# Shaping an antibody against the 3-isopropylmalate dehydratase small subunit

Target, the 3-isopropylmalate dehydratase small subunit: MKGTAWKFGNDIDTDIIVPGRYLIYTDEERLSQHCMEGLDPEFNEKCKKGDFIVAGTNFGCGSSREHAPIALKGVGVSAVIAESFARIFYRNATNVGVPLLEAPGISKIVEDGEEITVDMENATITNENGESIEFKKLPPFMLEILEQGGLIEYLKNKR

Starting antibody Fv: VH: QVQLVQSGAEVKKPGASVKVSCKASGYTFTSHKMHWVRQAPGQGLEWMGWIYPGSDYTNFAQIFQGRVTLTRDTSISTAYMDLNRLKSDDTAVYYCARHLIIRGSDSGIVLDVWGAGTTVTVSS VL: DIQMTQSPSSLSASVGDRVTITCQASQDINDDLNWYQQQPGKAPKLLIYDADSLYTGVPSRFSGSGSGTDFTFTISSLQPEDIGTYYCQQKYEMYTFGGGTKLEIK

Predicted complex (target, then binder):
């Protein structure tokens, strides 16, 4: 997978991903229109399907609500790559079908606006200069859930 | 040492506006949201909104939309709350409170440090 | 909007008593609930976060439990310094406080 990296900092909480005034919506289309608005109000205009979010530590902290992962799914990012994720956010995003890649050291090798290559099979991320870093390999069942678009779709297709 | 120092008491007439300041010290001001919470005499706490000083982004409780403005000046680490078209039931103590994200397996948002409050009295 | 119904609105208890305060959310908020204490004339102070986690420096006689819509705050053995008003706050959507529980000591 190749795409442009949108680089953000540490402690990107769910209020920043989707502000509280939009939580009356529950669908991908409407929530995605406001995704990351708290850090970059132009994100939805400039972000292309297949791009990546690259973040620091504790991405998705603050709340257990699913609206933030749903918004990220609706934007169509290929994955969120971060130094670390809040545990509850990681579960919620996997369940709705958003790939989360934990890659300690990613902030050192990726710059904002850089094209990166993500190899899900070998669990590597490569920058424009050919420098690579590994991310924590996803279990096969998690990859299957993500391929099917989330936990609900995975369970439907399993029967 | 984290501190929030608020501006002094205000007395206003109905229809006027008030601006309360909250000066932060002891932490990176642009990295933490700042909340505003008020408390009318003998009443409970009422959340008003927050500002993210790093990007100047805000969110408000629905009842305050159109009347409250939250701003900041990052050069002096100060947040401001402006409330316009004051009514007598806006008489309250107005608090600023720092947004802290607690790290760990159950990362959570808390209001860990509060200002001492600013009394705003609206009387005809 | 998520509404928080806190009970009782006031109570009076003796030193050493077990005190229980409840909050009910108008919808499922998972564990996104904090408890604050406000002593007379002071700003609120955080006690419990994420329903059941004790904030640093808070005495172990304070505890919280619950998830979803029903939450409980407990003081296992009431002390004289525990006088004040206790508030729950949901953080699932916005930051709504409960109406408060005024605790007095007999």
């Amino acid at each position: 997978m190749k795409g442009t990296a949108w680089k953000f900092g540490n402690d990107i909480d769910t209020d920043i991903i989707v502000p509280g005034r939009y939580l009356i919506y529950t669908d991908e289309e409407r929530l995605s229109q406001h995704c990351m608005e708290g850090l970059d109000p132009e994100f939805n205009e400039k972000c292309k399907k297949g791009d990546f979010i690259v973040a620091g530590t504790n991405f998705g902290c603050g709340s257990s609500r699913e609206h933030a992962p749903i918004a990220l799914k609706g934007v169509g990012v290929s994955a969120v790559i971060a130094e670390s994720f809040a545990r509850i956010f990681y579960r919620n995003a996997t369940n709705v079908g958003v790939p989360l890649l934990e890659a300690p050291g990613i902030s050192k090798i990726v710059e904002d606006g850089e094209e990166i290559t993500v190899d899900m099979e070998n669990a590597t991320i490569t920058n424009e200069n050919g420098e690579s870093i590994e991310f924590k390999k996803l279990p096969p069942f998690m990859l299957e859930i993500l391929e099917q678009g989330g936990l609900i779709e995975y369970l439907k297709n399993k029967r | 040492q984290v501190q929030l120092v608020q501006s002094g008491a205000e007395v206003k007439k109905p229809g006027a506006s008030v601006k309360v300041s909250c000066k932060a010290s002891g932490y990176t001001f642009t990295s933490h949201k700042m909340h505003w919470v008020r408390q009318a005499p003998g009443q409970g706490l009422e959340w008003m909104g927050w500002i993210y000083p790093g990007s100047d982004y805000t969110n408000f409780a629905q009842i305050f939309q159109g009347r409250v403005t939250l701003t900041r000046d990052t050069s002096i680490s100060t947040a401001y709350m402006d409330l316009n078209r004051l009514k007598s039931d806006d008489t309250a103590v107005y608090y600023c409170a720092r947004h802290l994200i607690i790290r760990g397996s159950d990362s959570g948002i808390v209001l860990d440090v509060w200002g001492a409050g600013t009394t705003v009295t609206v009387s005809s | 909007d998520i509404q928080m119904t806190q009970s009782p609105s006031s109570l009076s208890a003796s030193v050493g008593d077990r005190v229980t305060i409840t909050c009910q959310a108008s919808q499922d908020i998972n564990d996104d609930l904090n408890w604050y204490q406000q002593q007379p004339g002071k700003a609120p102070k955080l006690l419990i976060y994420d329903a059941d986690s004790l904030y640093t420096g808070v005495p172990s006689r304070f505890s919280g439990s619950g998830s979803g819509t029903d939450f409980t705050f407990t003081i296992s053995s009431l002390q004289p310094e525990d006088i004040g008003t206790y508030y729950c706050q949901q953080k699932y959507e916005m930051y709504t406080f409960g109406g408060g529980t005024k605790l007095e000591i007999k």

The target site combines an acidic patch (Asp11, Asp13, Asp15), nonpolar side chains (Ile16, Pro19, Leu23, Leu39) and a loop running from Cys61 to Arg65. Antibody residues are marked VH or VL, unmarked residues are the target's, and numbering is sequential along each chain. All structures and binding outcomes here are computed, not measured.

## VL at Asp15

What does VL Tyr95→Lys do to the starting design? It makes a far poorer predicted binder. The tyrosine lies against Asp15 and hydrogen-bonds to it. Lysine might seem a natural partner for aspartate, but the mutant cannot be placed reliably on the target, suggesting that charge is no substitute for the ring and its hydroxyl.

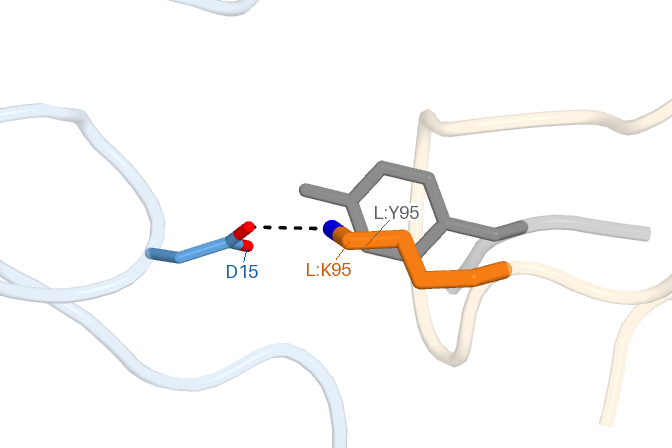
VL Tyr95→Lys beside Asp15, with the old side chain gray, the new one orange and target residues blue. Throughout, dashed lines are the polar contacts of just the one model drawn; some don't hold up in repeat predictions, and the text doesn't count them.

How does VL Tyr92→Thr/Tyr95→Asn fare? This mutant is a poorer predicted binder than the start. VL Tyr92 rests on Arg65 and bonds to it through its own backbone, while VL Tyr95 holds Asp15. Lost aromatic surface may be the cost, but the new pose is uncertain and neither edit can be blamed alone.

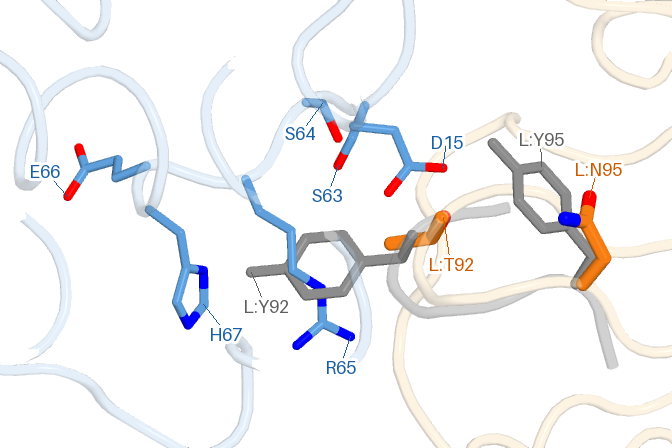
VL Tyr92→Thr/Tyr95→Asn with Asp15 and Ser63 through His67.

## Around Gly62 and Ser64

What follows from VH Ile109→Asn? The result is a better predicted binder and becomes the incumbent, the design that receives further edits. Both side chains sit against Gly62, where an amide plausibly suits the polar backbone better. Elsewhere, VH Tyr57 and VH Asn59 gain contacts with Arg21 and VH Ser107 meets Gly62, although VH His99 loses its hydrogen bond to Asp13.

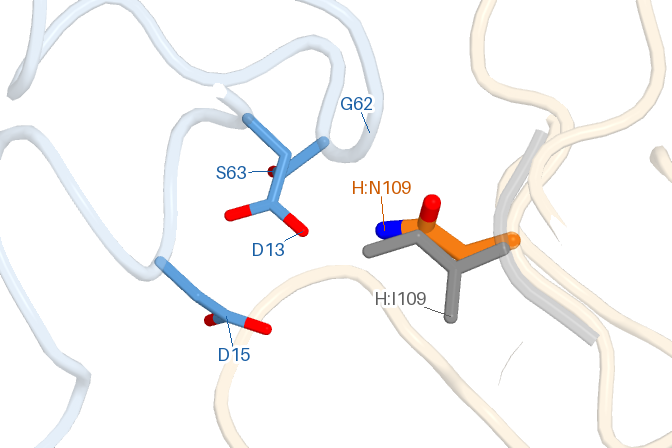
VH Ile109→Asn with Asp13, Asp15, Gly62 and Ser63.

Where does VL Ile29→Asn leave the design? Predicted binding is about the same, so the incumbent stays. Neither residue keeps in contact with the target, and a new backbone hydrogen bond between VH Asp106 and Gly62 brings no evident benefit.

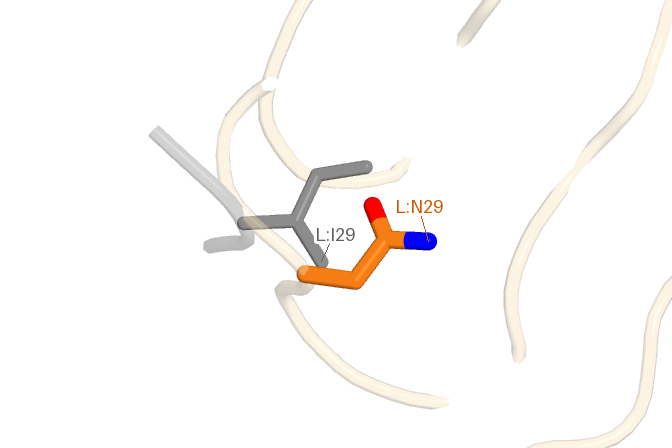
VL Ile29→Asn, with no target residue near enough to draw.

What happens with VL Asp32→Ile? A far poorer predicted binder results. The aspartate hydrogen-bonds to the side chain and backbone of Ser64, which isoleucine's hydrocarbon cannot do. VH Asn109 also comes away from Gly62, and the recently gained Arg21 contacts disappear. This serine-bearing loop appears to need a polar partner.

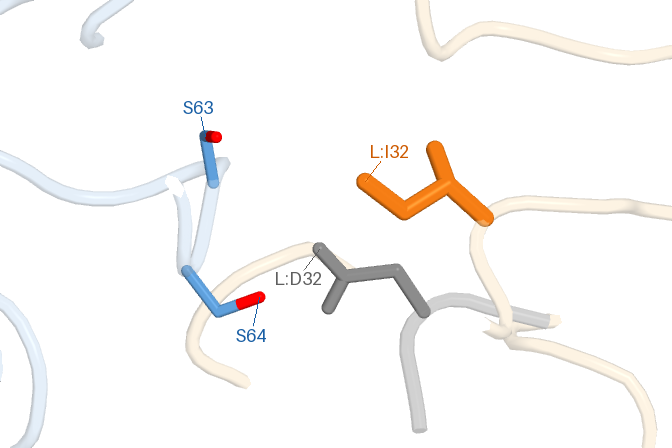
VL Asp32→Ile beside Ser63 and Ser64.

## VH at Ile16 and the acidic patch

How does VH Tyr52→Gly compare with the incumbent? It is a far poorer predicted binder. The ring lies across Ile16 and Leu39, whereas glycine makes no lasting contact. The pose shifts and VH Asn59 loses its bond to the Arg21 backbone, so the ring probably helps seat the antibody.

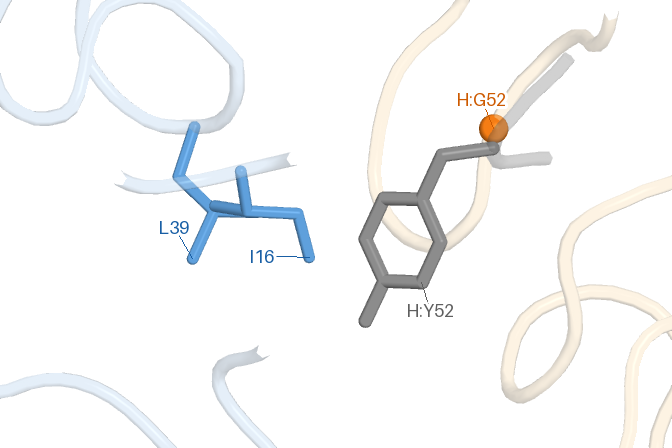
VH Tyr52→Gly with Ile16 and Leu39.

What comes of VH Tyr57→Met/Arg103→Glu? Together they give a poorer predicted binder. VH Tyr57 covers Pro19, Arg21, Glu37 and Gly38, hydrogen-bonding to Arg21 and Glu37; methionine only leans on Ile16 and Gly38. VH Arg103 forms a salt bridge with Asp11 and bonds to Thr57, while glutamate, perhaps repelled by the acidic patch, finds no steady partner. Either loss could explain the result.

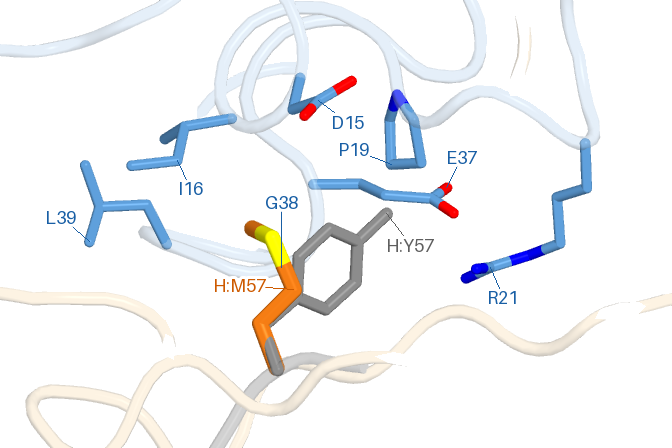
VH Tyr57→Met among Ile16, Pro19, Arg21, Glu37 and Gly38.

What is the effect of VH Tyr52→Met? Like the glycine mutant, this is a far poorer predicted binder. Methionine merely grazes Gly38 and Leu39 and misses Ile16. Being hydrophobic is apparently not enough here: a flexible chain may fail to fill the space that a broad, rigid ring occupies.

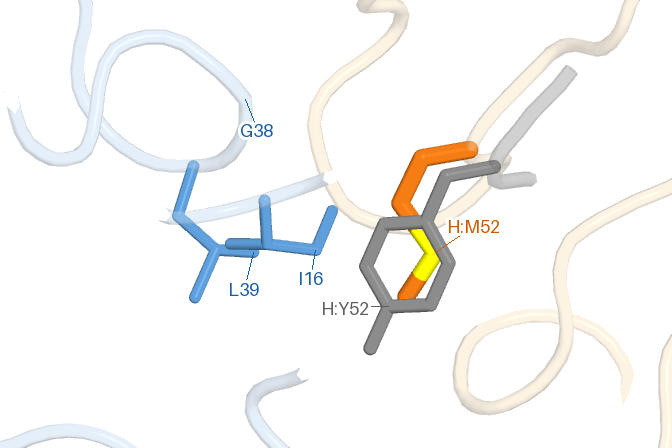
VH Tyr52→Met with Ile16, Gly38 and Leu39.

How does the design respond to VH Lys33→His? It becomes a far poorer predicted binder. Lysine forms salt bridges with Asp13 and Asp15. Histidine is shorter and mostly uncharged at neutral pH, so it probably cannot replace them, though the mutant has no dependable pose to inspect.

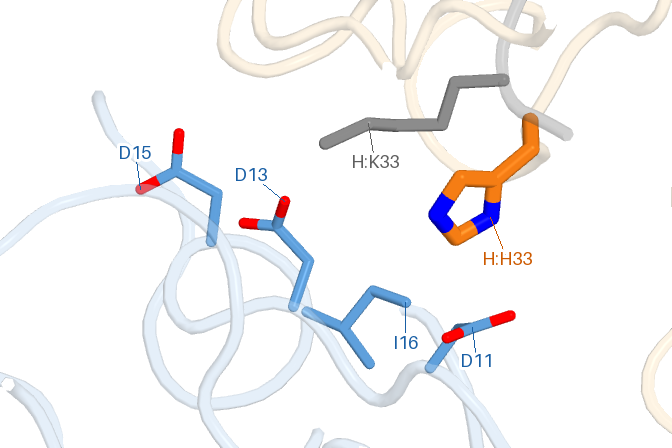
VH Lys33→His with Asp11, Asp13, Asp15 and Ile16.

## Across the VH and VL loops

What does VL Lys91→Leu bring? It yields a better predicted binder and joins VH Asn109 in the incumbent. Old and new side chains both just brush Ser63, so direct contact does not explain the gain. The effect may be indirect: VH Trp50 gains a hydrogen bond to Asp15, while VH Ile101 and VH Ser107 lose packing against Asp11 and Gly62, respectively.

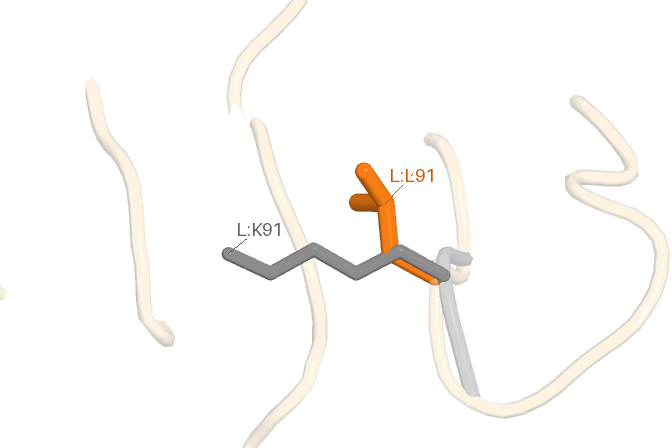
VL Lys91→Leu, with no target residue within drawing range.

How does VH Tyr57→Ser/Ser107→Lys turn out? The mutant is a far poorer predicted binder. Serine is probably too small to span Pro19, Arg21, Glu37 and Gly38 as the tyrosine does, and lysine may disrupt the hydrogen bond from VH Ser107 to the Gly62 backbone. With paired edits and an unsettled pose, the cause remains open.

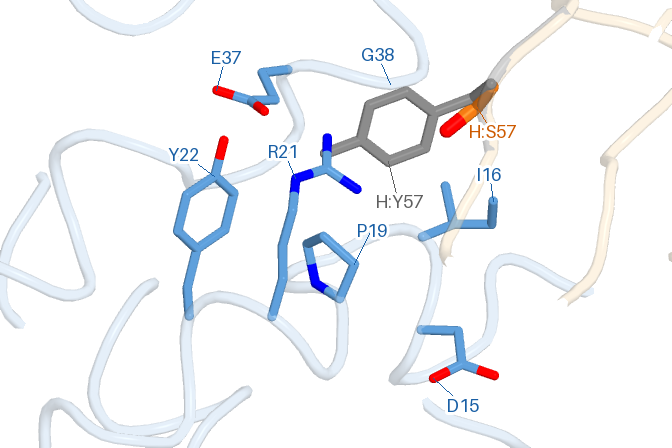
VH Tyr57→Ser laid onto the earlier design's pose, near Pro19, Arg21, Glu37 and Gly38.

What about VH Pro53→Arg/VL Glu93→Asn? This pair makes a better predicted binder, and both edits enter the incumbent. Where proline has no steady contact, arginine reaches out to hydrogen-bond with the backbones of Asn10 and Asp11. VL Asn93 keeps the glutamate's contact with Leu23 and adds Gly20. These gains seem to outweigh losses such as the bond from VH Ser55 to Gly38, but neither edit can take sole credit.

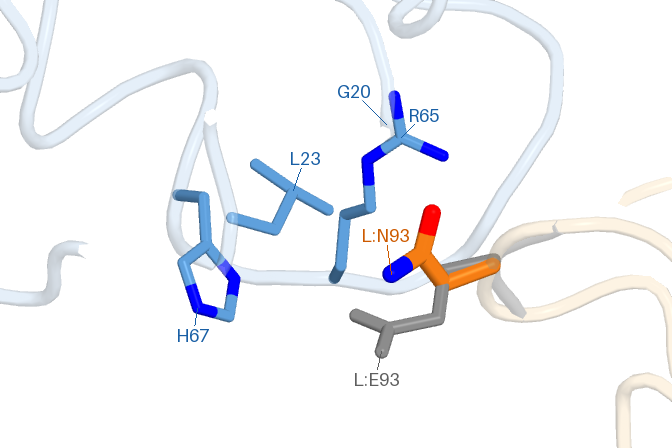
VL Glu93→Asn with Gly20, Leu23, Arg65 and His67.

Where does VL Asn93→His/Tyr95→Trp lead? It leads to a poorer predicted binder. Histidine retains Leu23 but loses Gly20. Tryptophan hardly reaches Asp15, which loses its hydrogen bonds to both VL Tyr95 and VH Trp50. That fits a specific role for the tyrosine hydroxyl, although histidine may share the blame.

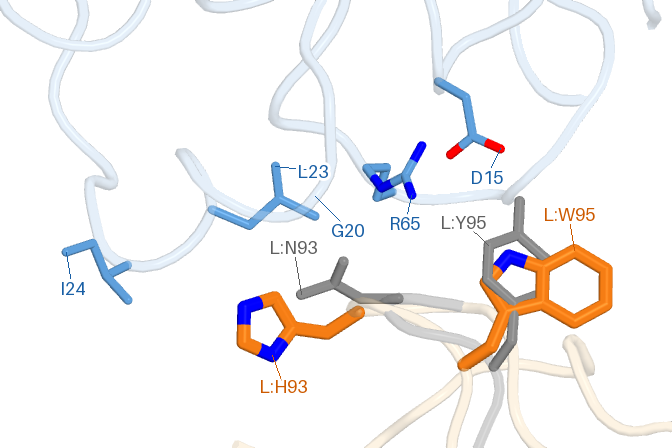
VL Asn93→His/Tyr95→Trp with Asp15, Gly20, Leu23, Ile24 and Arg65.

How does VH Asp106→Phe perform? It is a comparable predicted binder and is not carried forward. Aspartate touches Ile88, and phenylalanine touches both Ile88 and Ser64. However, VH Ser107 and VH Asn109 lose their hydrogen bonds to the Gly62 backbone, which may cancel the added packing.

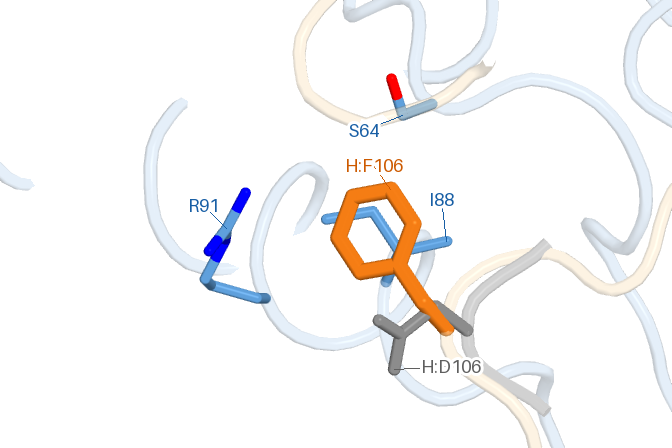
VH Asp106→Phe with Ser64, Ile88 and Arg91.

What results from VH Arg53→Tyr/VL Asn93→Phe? The mutant is a poorer predicted binder than the incumbent. Tyrosine keeps the bond to the Asp11 backbone but not to Asn10, and removes a positive charge near the acidic patch. Phenylalanine adds Arg65 to the contacts with Gly20 and Leu23, and VH Ser55 regains Gly38. Added contacts do not guarantee improvement, and either edit could be responsible.

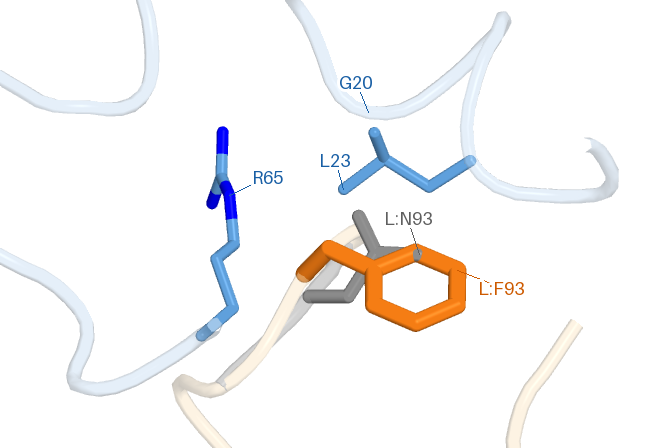
VL Asn93→Phe with Gly20, Leu23 and Arg65.

## The whole interface

The best design carries VH Pro53→Arg/Ile109→Asn and VL Lys91→Leu/Glu93→Asn. It is a far better predicted binder than the start, with a confidently modelled interface.

Its sequence: VH: QVQLVQSGAEVKKPGASVKVSCKASGYTFTSHKMHWVRQAPGQGLEWMGWIYRGSDYTNFAQIFQGRVTLTRDTSISTAYMDLNRLKSDDTAVYYCARHLIIRGSDSGNVLDVWGAGTTVTVSS VL: DIQMTQSPSSLSASVGDRVTITCQASQDINDDLNWYQQQPGKAPKLLIYDADSLYTGVPSRFSGSGSGTDFTFTISSLQPEDIGTYYCQQLYNMYTFGGGTKLEIK

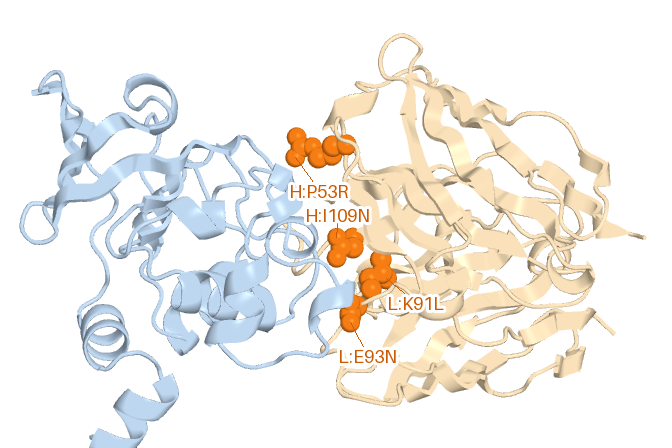
The final complex, with the target pale blue, the antibody pale orange and side chains that differ from the start as orange spheres.

At the acidic patch, the predictions favor a long, positive side chain at VH 33 and tyrosine at VL 95. They favor an aromatic ring at VH 52 over Ile16 and Leu39 and, on the evidence of paired edits, tyrosine at VH 57. Along Gly62 to Ser64, they prefer compact hydrogen-bonding residues, namely VL Asp32 and VH Asn109. Leucine is preferred to lysine at VL 91, and VH Arg53 and VL Asn93 are favored as a pair.

The predictions argue against replacing the contacting tyrosines, weakening the charge at VH 33 or putting hydrocarbon at VL 32. They favor keeping those anchors while tuning positions that touch the target only lightly.